Interviewer: The target is a MORN repeat variant: MENENCDMVQPKDKKQEVIDGYTIKYHANGKTIWSKGKMVDDQPDGYWEWYRADGTMKRSGYFDMGDPVGEWVTYDSKGQKYKTTNRDKKNTSQNK

The starting nanobody, numbered sequentially along its chain, is: EVQLLESGGGLVQPGGSLRLSCAASGFLFFIYDMSWVRQAPGKGPEWVSGINDDGGLTYYADSVKGRFTISRDNSKNTLYLQMNSLRAEDTAVYYCARAKDLLPGSLDYIDYRGQGTLVTVSS

Folding the sequences together gives this model.
Amino acid sequence: MENENCDMVQPKDKKQEVIDGYTIKYHANGKTIWSKGKMVDDQPDGYWEWYRADGTMKRSGYFDMGDPVGEWVTYDSKGQKYKTTNRDKKNTSQNK
Amino acid sequence: EVQLLESGGGLVQPGGSLRLSCAASGFLFFIYDMSWVRQAPGKGPEWVSGINDDGGLTYYADSVKGRFTISRDNSKNTLYLQMNSLRAEDTAVYYCARAKDLLPGSLDYIDYRGQGTLVTVSS
């Protein structure tokens, strides 16, 4: 049984790989996918998906060269669509 | 560089209230689940509360239910913990923690934590 939960987990992005032009980043267990999408010039670009450690989808969304854009969907702990948000790349503040 | 900077701690009498804040930078805050973790003097870390990436799902340790409220403002990259009806046993350093997943009661998915802010509850 795991008995090392007395200390905080150190941040690590230790495992990723590129398969068929997709960058796949893994959870700390090194086995289950955390995120998947394309990188252009070291920036996320296009459609990306995020997954929980049990393999269920957590979030999907789009990037334009590192900037979150378009439709973003969050899924609940049962994998059902929970919330959709549109993210525009406009330079708009709510109160200028 | 990932940064999580907690603030709002201090000395407070039993029954009092404090509001902790955590300013996040260096990563896309809205993608991550967040938690508060506390560590009392001489004890191991204890998970206190968690909130999913968009703020719609919140979870609490039994020891703080009804007294503490977690929230986040993704437009300000900030996580909050409102602490009411404080007790001496709430005395601890409180850490803001980032996670790739959220498992209530567990520290397993936390991949980064801040420096902490001290809360002392003393009569």
């Amino acid at each position: 049984m795991e008995n090392e939960n007395c200390d905080m987990v150190q941040p690590k992005d230790k495992k990723q790989e590129v398969i068929d032009g997709y960058t796949i980043k893994y959870h700390a267990n090194g086995k289950t996918i955390w995120s998947k999408g394309k990188m252009v010039d070291d920036q996320p670009d296009g459609y990306w998906e995020w997954y929980r450690a049990d393999g269920t989808m957590k979030r999907s969304g789009y990037f334009d060269m590192g900037d979150p854009v378009g439709e973003w969907v969050t899924y609940d702990s049962k994998g059902q669509k929970y919330k959709t948000t549109n993210r525009d790349k406009k330079n708009t503040s709510q109160n200028k | 560089e990932v940064q999580l900077l907690e603030s709002g701690g201090g000395l407070v009498q039993p029954g009092g209230s404090l509001r902790l804040s955590c300013a996040a930078s260096g990563f896309l805050f809205f993608i991550y689940d967040m938690s508060w973790v506390r560590q009392a003097p001489g004890k191991g870390p204890e998970w206190v509360s968690g909130i999913n990436d968009d703020g719609g799902l919140t979870y609490y340790a039994d020891s703080v239910k009804g007294r503490f409220t977690i929230s986040r403002d993704n437009s300000k990259n900030t996580l909050y913990l409102q602490m009411n009806s404080l007790r001496a046993e709430d005395t601890a350093v409180y850490y803001c923690a980032r996670a790739k997943d959220l498992l209530p009661g567990s520290l397993d998915y936390i991949d980064y934590r801040g420096q902490g802010t001290l809360v002392t509850v003393s009569s």

Designer: All structures and binding effects here are predicted, not measured.

Interviewer: The first round is Y112T, in the binder's CDR3 loop, where the tyrosine rests against target P11. Does it enhance predicted binding?

Designer: No, it greatly reduces predicted binding, and no reliable pose emerges. Threonine is probably too short to replace a ring lying against proline. The starting design remains the current lead.

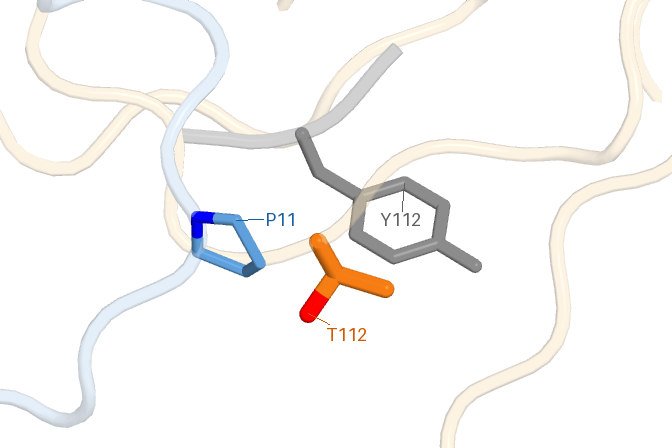
Y112T beside target P11, with the old side chain gray, the new one orange and target residues blue. Here and below, any dashes link polar atoms that lie close in one sampled model; the text goes by what most predictions agree on, which may be fewer bonds.

Interviewer: In CDR1, I31 touches target W50, R59 and W72. In CDR3, K100 touches target W34 and hydrogen-bonds with Y26 and K58. Does I31V with K100R make a weaker binder?

Designer: Not weaker, just about equivalent in the prediction, so neither is kept. The pose shifts, and V31 meets target W34 and W50. R100 retains the Y26 and W34 contacts, while its backbone bond moves from K58 to W34. Both swaps conserve side-chain character, which may explain the tolerance.

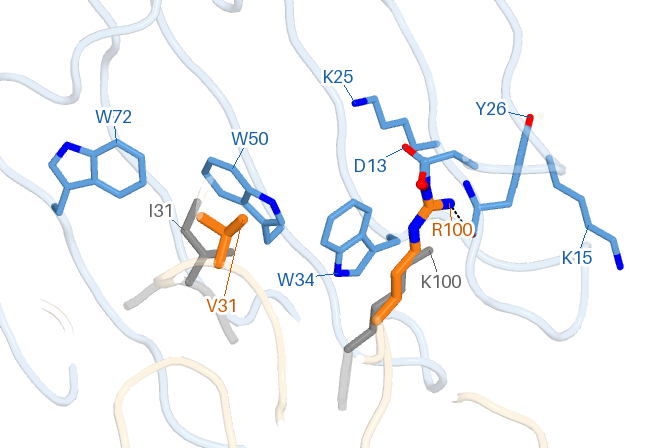
I31V and K100R with target Y26, W34, W50 and W72.

Interviewer: CDR3's Y109 leans on target A53. Does Y109R leave the target bound more firmly?

Designer: No, less firmly by prediction, with no trustworthy pose. A flexible, charged arginine may suit alanine's small nonpolar surface less well than a ring does.

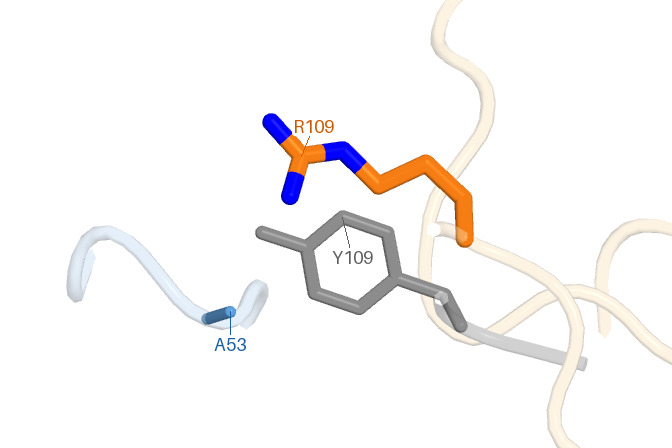
Y109R beside target A53.

Interviewer: Also in CDR3, D101 touches target R52 and hydrogen-bonds to A53's backbone, while I110 grazes target M8 and V9. Does D101K with I110V reduce affinity?

Designer: Yes, predicted affinity falls sharply, and the pose is uncertain. Placing a positive charge near target R52 could cause repulsion, but either swap may contribute.

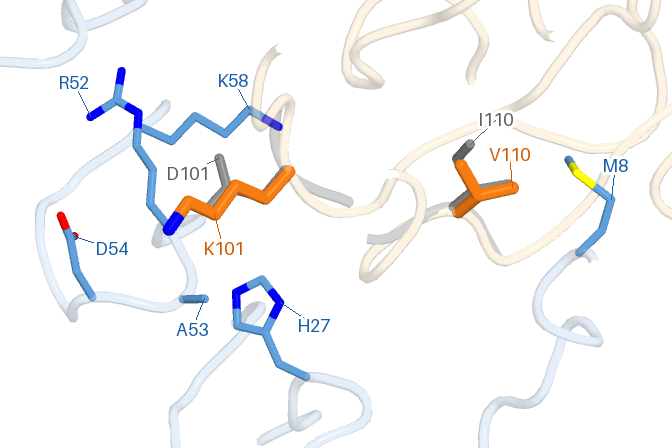
D101K and I110V laid onto the earlier pose, with target M8, R52 and A53.

Interviewer: How does K100L alter the interaction, given that lysine's contacts with target Y26, W34 and K58?

Designer: It leaves the predicted interaction about the same and is not kept. Leucine loses the Y26 bond, but touches target H27 and W34 and makes backbone hydrogen bonds with W34 and K58. The positive charge appears dispensable here.

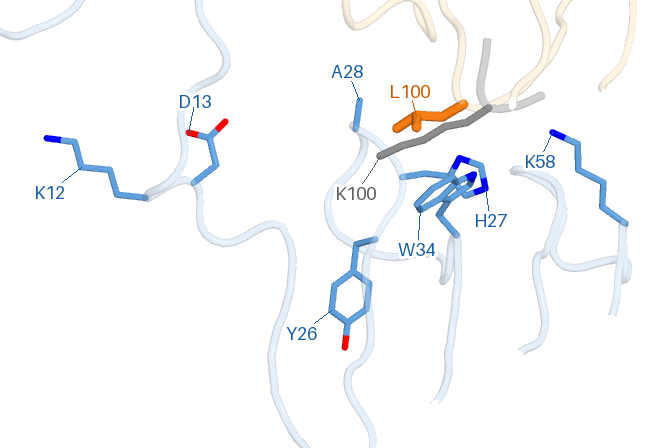
K100L with target Y26, H27, W34 and K58.

Interviewer: In CDR1, L28 sits against target F63 and P68, and I31 against target W50, R59 and W72. Does L28T with I31V enhance binding?

Designer: Yes, it enhances predicted binding and becomes the current lead. In a shifted pose, T28 touches target F63, and V31 touches target W34 and W50. Binder D53 gains a salt bridge to target K58, while binder K100 loses its backbone bond there. Binder D101 trades target R52 and A53 for hydrogen bonds to H27 and the A28 backbone. Smaller side chains may let the loops settle differently, though neither swap can be credited alone.

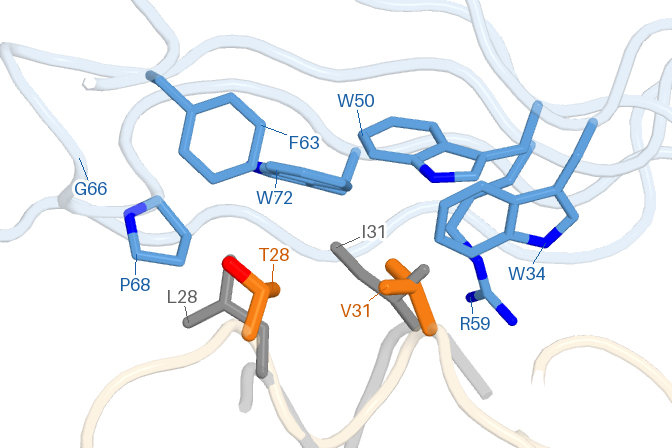
L28T and I31V with target W34, W50, F63 and P68.

Interviewer: CDR1's Y32 touches target W34, and CDR2's D53 forms salt bridges with target K58 and R59. Does Y32L with D53R make a weaker binder?

Designer: Yes, a far weaker one is predicted, without a dependable pose. Arginine would face two positive residues, and leucine removes an aromatic partner for tryptophan. Either could be costly.

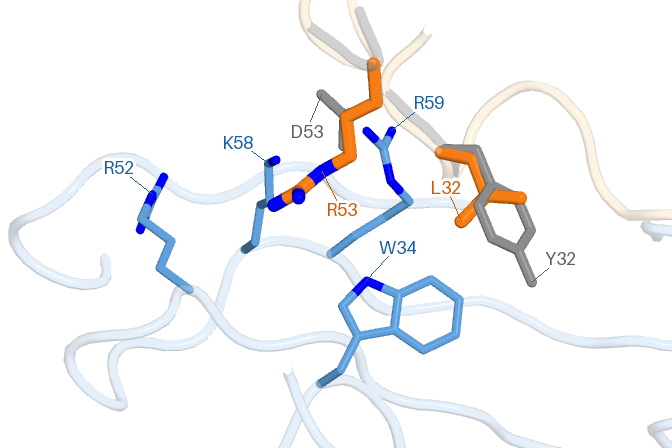
Y32L and D53R laid onto the earlier pose, with target W34, K58 and R59.

Interviewer: CDR1's F30 nestles against target R59, P68, W72 and R87, and Y32 against target W34. Does F30W with Y32F hold the target more firmly than the current lead?

Designer: No, much less firmly in the prediction, and its placement is unresolved. Both positions stay aromatic, so the larger ring system or the missing hydroxyl may be responsible.

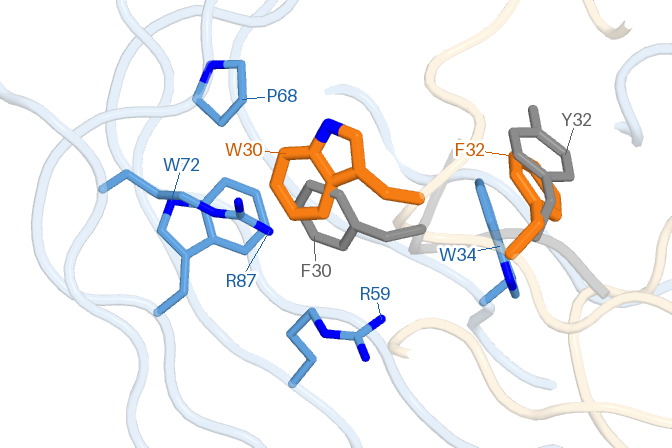
F30W and Y32F with target W34, R59, P68, W72 and R87.

Interviewer: Binder I110 has no steady target contact in the current lead. Does I110K reduce affinity?

Designer: Yes, it greatly reduces computed affinity, leaving no convincing pose. Target contacts don't explain this; the isoleucine might support CDR3's shape.

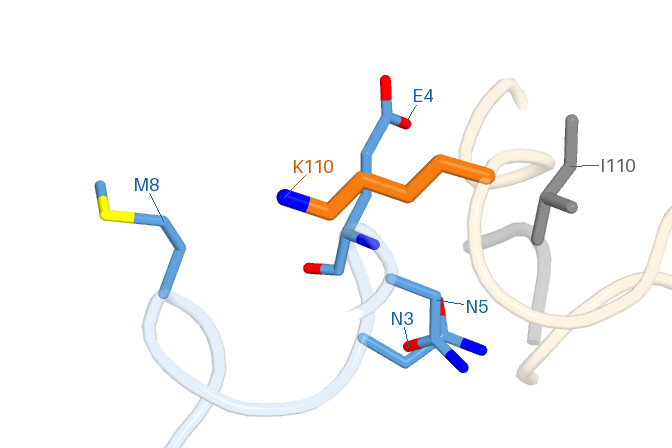
I110K laid onto the earlier pose, with target N3, E4, N5 and M8.

Interviewer: How does F30R, replacing the ring against target R59, P68, W72 and R87, alter the interaction?

Designer: The predicted interaction is greatly diminished, and new contacts can't be assigned. Losing the ring probably spoils the fit, and two target arginines may repel the added charge.

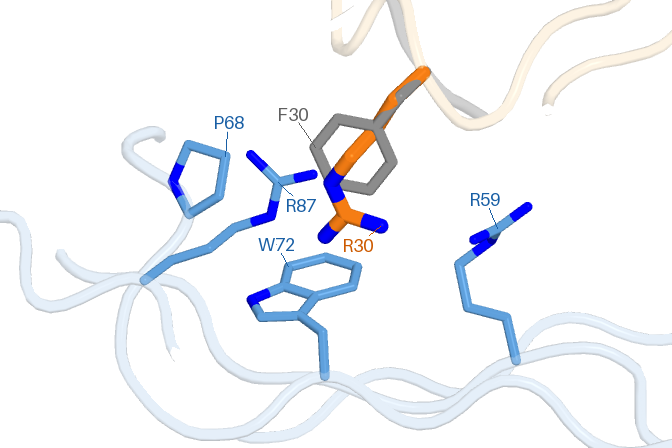
F30R laid onto the earlier pose, with target R59, P68, W72 and R87.

Interviewer: F30T replaces that same ring, and K100R replaces a lysine now touching only target W34. Does the pair enhance binding?

Designer: No, modelled binding drops steeply, with no settled pose. K100R is tolerated in its earlier pairing, so I suspect the lost ring, though the background differs.

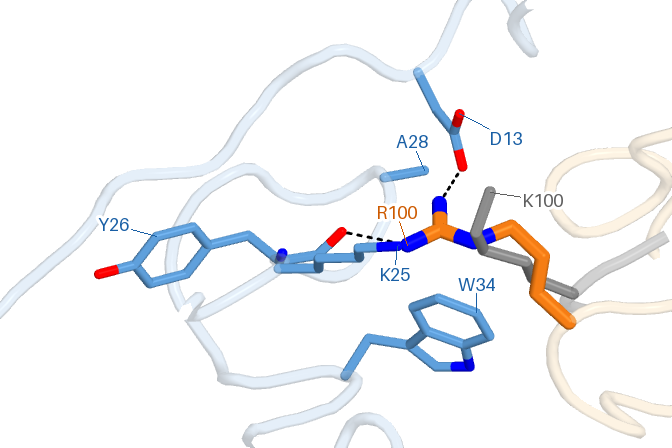
K100R with target Y26, A28 and W34.

Interviewer: Does F30P, at that same patch around target P68 and W72, make a weaker binder?

Designer: Yes, far weaker by prediction, and no clear arrangement emerges. Proline probably cannot cover the surface phenylalanine does, and it may distort CDR1's backbone.

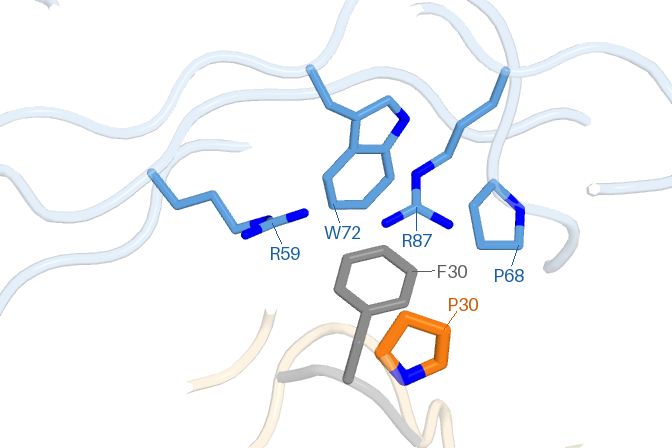
F30P with target R59, P68, W72 and R87.

Interviewer: I110S changes the CDR3 isoleucine that lacks a lasting target contact. Is the target bound more firmly?

Designer: No, far less firmly as modelled, with an unreliable pose. Both long, charged lysine and small, polar serine fare badly, suggesting that the binder itself needs hydrophobic bulk here.

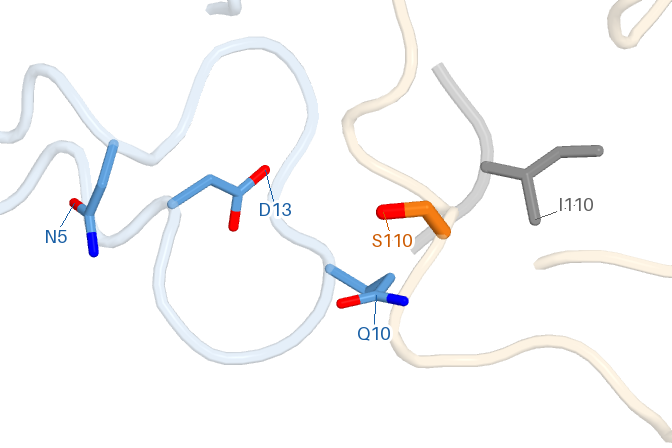
I110S with target N5, Q10 and D13.

Interviewer: CDR2's L57 makes no consistent contact with the target. Does L57K reduce affinity?

Designer: No, it raises predicted affinity, and the swap joins the current lead. The pose shifts, but K57 finds no regular partner either, so the contacts leave the gain unexplained.

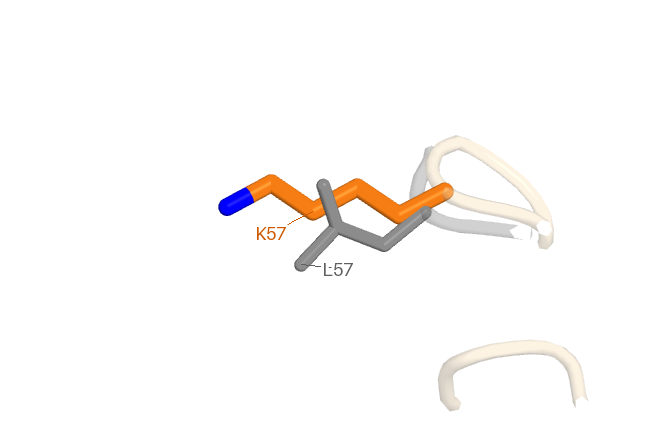
L57K, with no target residue close enough to be drawn.

Interviewer: CDR2's D54 only brushes target Y82, and CDR3's D108 has no stable target contact. How does D54S with D108Q alter the interaction?

Designer: The predicted interaction is enhanced, and both swaps enter the current lead. The pose moves again, yet neither new residue holds a target contact. Removing two negative charges might help, but the contacts reveal neither the cause nor which swap matters.

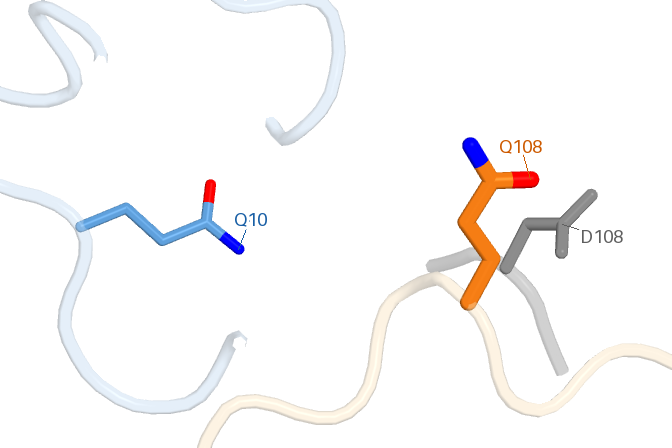
D108Q beside target Q10.

Interviewer: CDR3's D111 lightly touches target V9. Does D111P enhance binding?

Designer: No, it strongly reduces predicted binding, and the pose is undetermined. So slight a contact hardly explains that; proline may force an unsuitable bend in the loop.

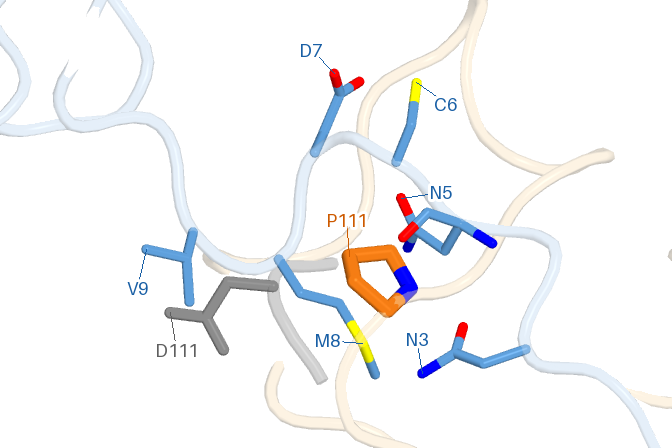
D111P laid onto the earlier pose, with target D7, M8 and V9.

Interviewer: Binder F30 now lies against target P68, W72 and R87, while binder I110 skims target M8. Does F30R with I110R make a weaker binder?

Designer: Yes, a much weaker binder is expected, with no credible pose. F30R is already damaging alone, and a charge at binder position 110 may add to the harm.

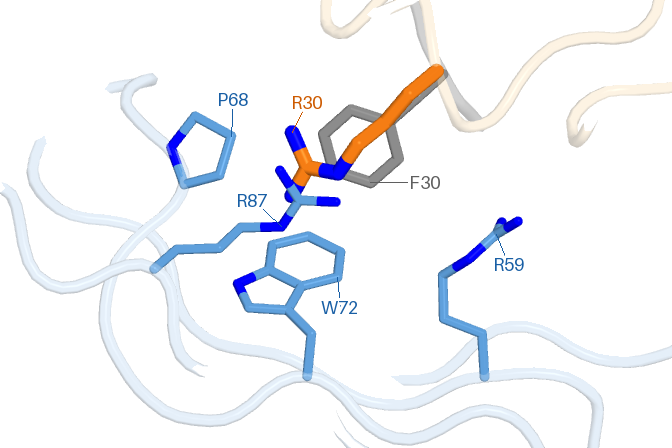
F30R laid onto the earlier pose, with target P68, W72 and R87.

Interviewer: F30P removes that ring too, and D53G removes the aspartate bridging target K58 and R59. Together, do they leave the target bound more firmly?

Designer: No, far less firmly in the prediction, and the binder can't be placed reliably. F30P could account for this by itself, so the cost of losing the salt bridges remains unknown.

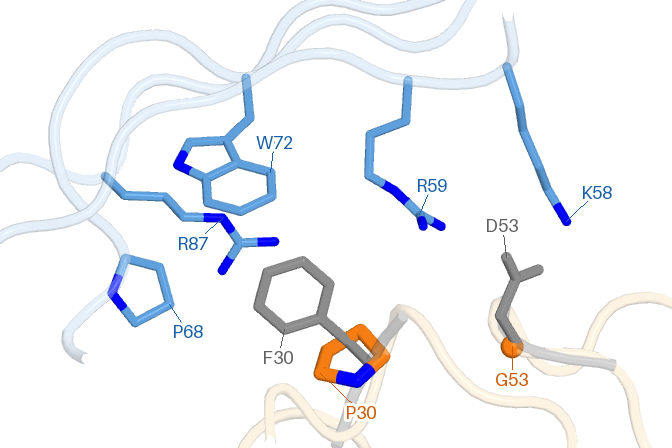
F30P and D53G laid onto the earlier pose, with target K58, R59, P68, W72 and R87.

Interviewer: Which design comes out best overall?

Designer: The one carrying L28T, I31V, D54S, L57K and D108Q. It is predicted to bind far better than the start, with a confidently modelled interface: EVQLLESGGGLVQPGGSLRLSCAASGFTFFVYDMSWVRQAPGKGPEWVSGINDSGGKTYYADSVKGRFTISRDNSKNTLYLQMNSLRAEDTAVYYCARAKDLLPGSLQYIDYRGQGTLVTVSS

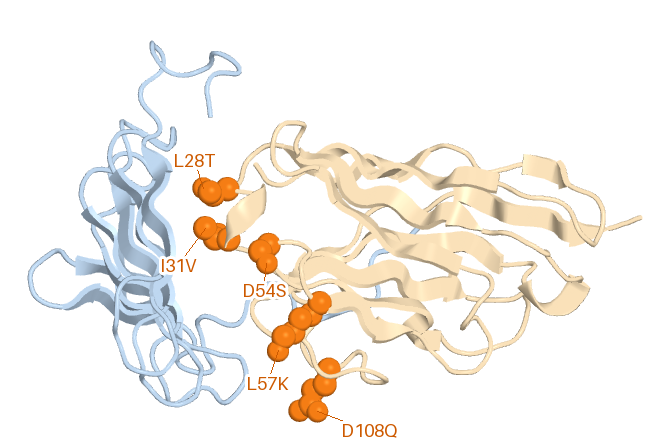
The whole final complex, target pale blue and binder pale orange, with side chains that differ from the start as orange spheres.

Interviewer: What does this target want from a binder?

Designer: The predictions favor a CDR1 fitted to the target's aromatic surface: phenylalanine at binder position 30 against target P68, W72 and R87, and tyrosine at 32 against target W34. Alongside them, the compact pair T28 and V31 meets target F63 and the strand residues W34, W50 and R59.

They also favor aspartate at binder position 53, facing target K58 and R59, and at 101, hydrogen-bonding to target H27 and the A28 backbone. Binder Y109 covers target A28, while binder K100 touches W34, a job leucine also does in the starting design. In the framework, V93 meets target M1, and R113 meets target E4 and M8.

Away from the steady contacts, the predictions favor L57K and the pair D54S and D108Q. They argue against replacing F30, putting arginine at 109, making I110 polar, introducing proline at 111 or shrinking Y112 to threonine. Charge reversals at binder positions 53 and 101 also look unfavorable, though that evidence comes only from paired swaps.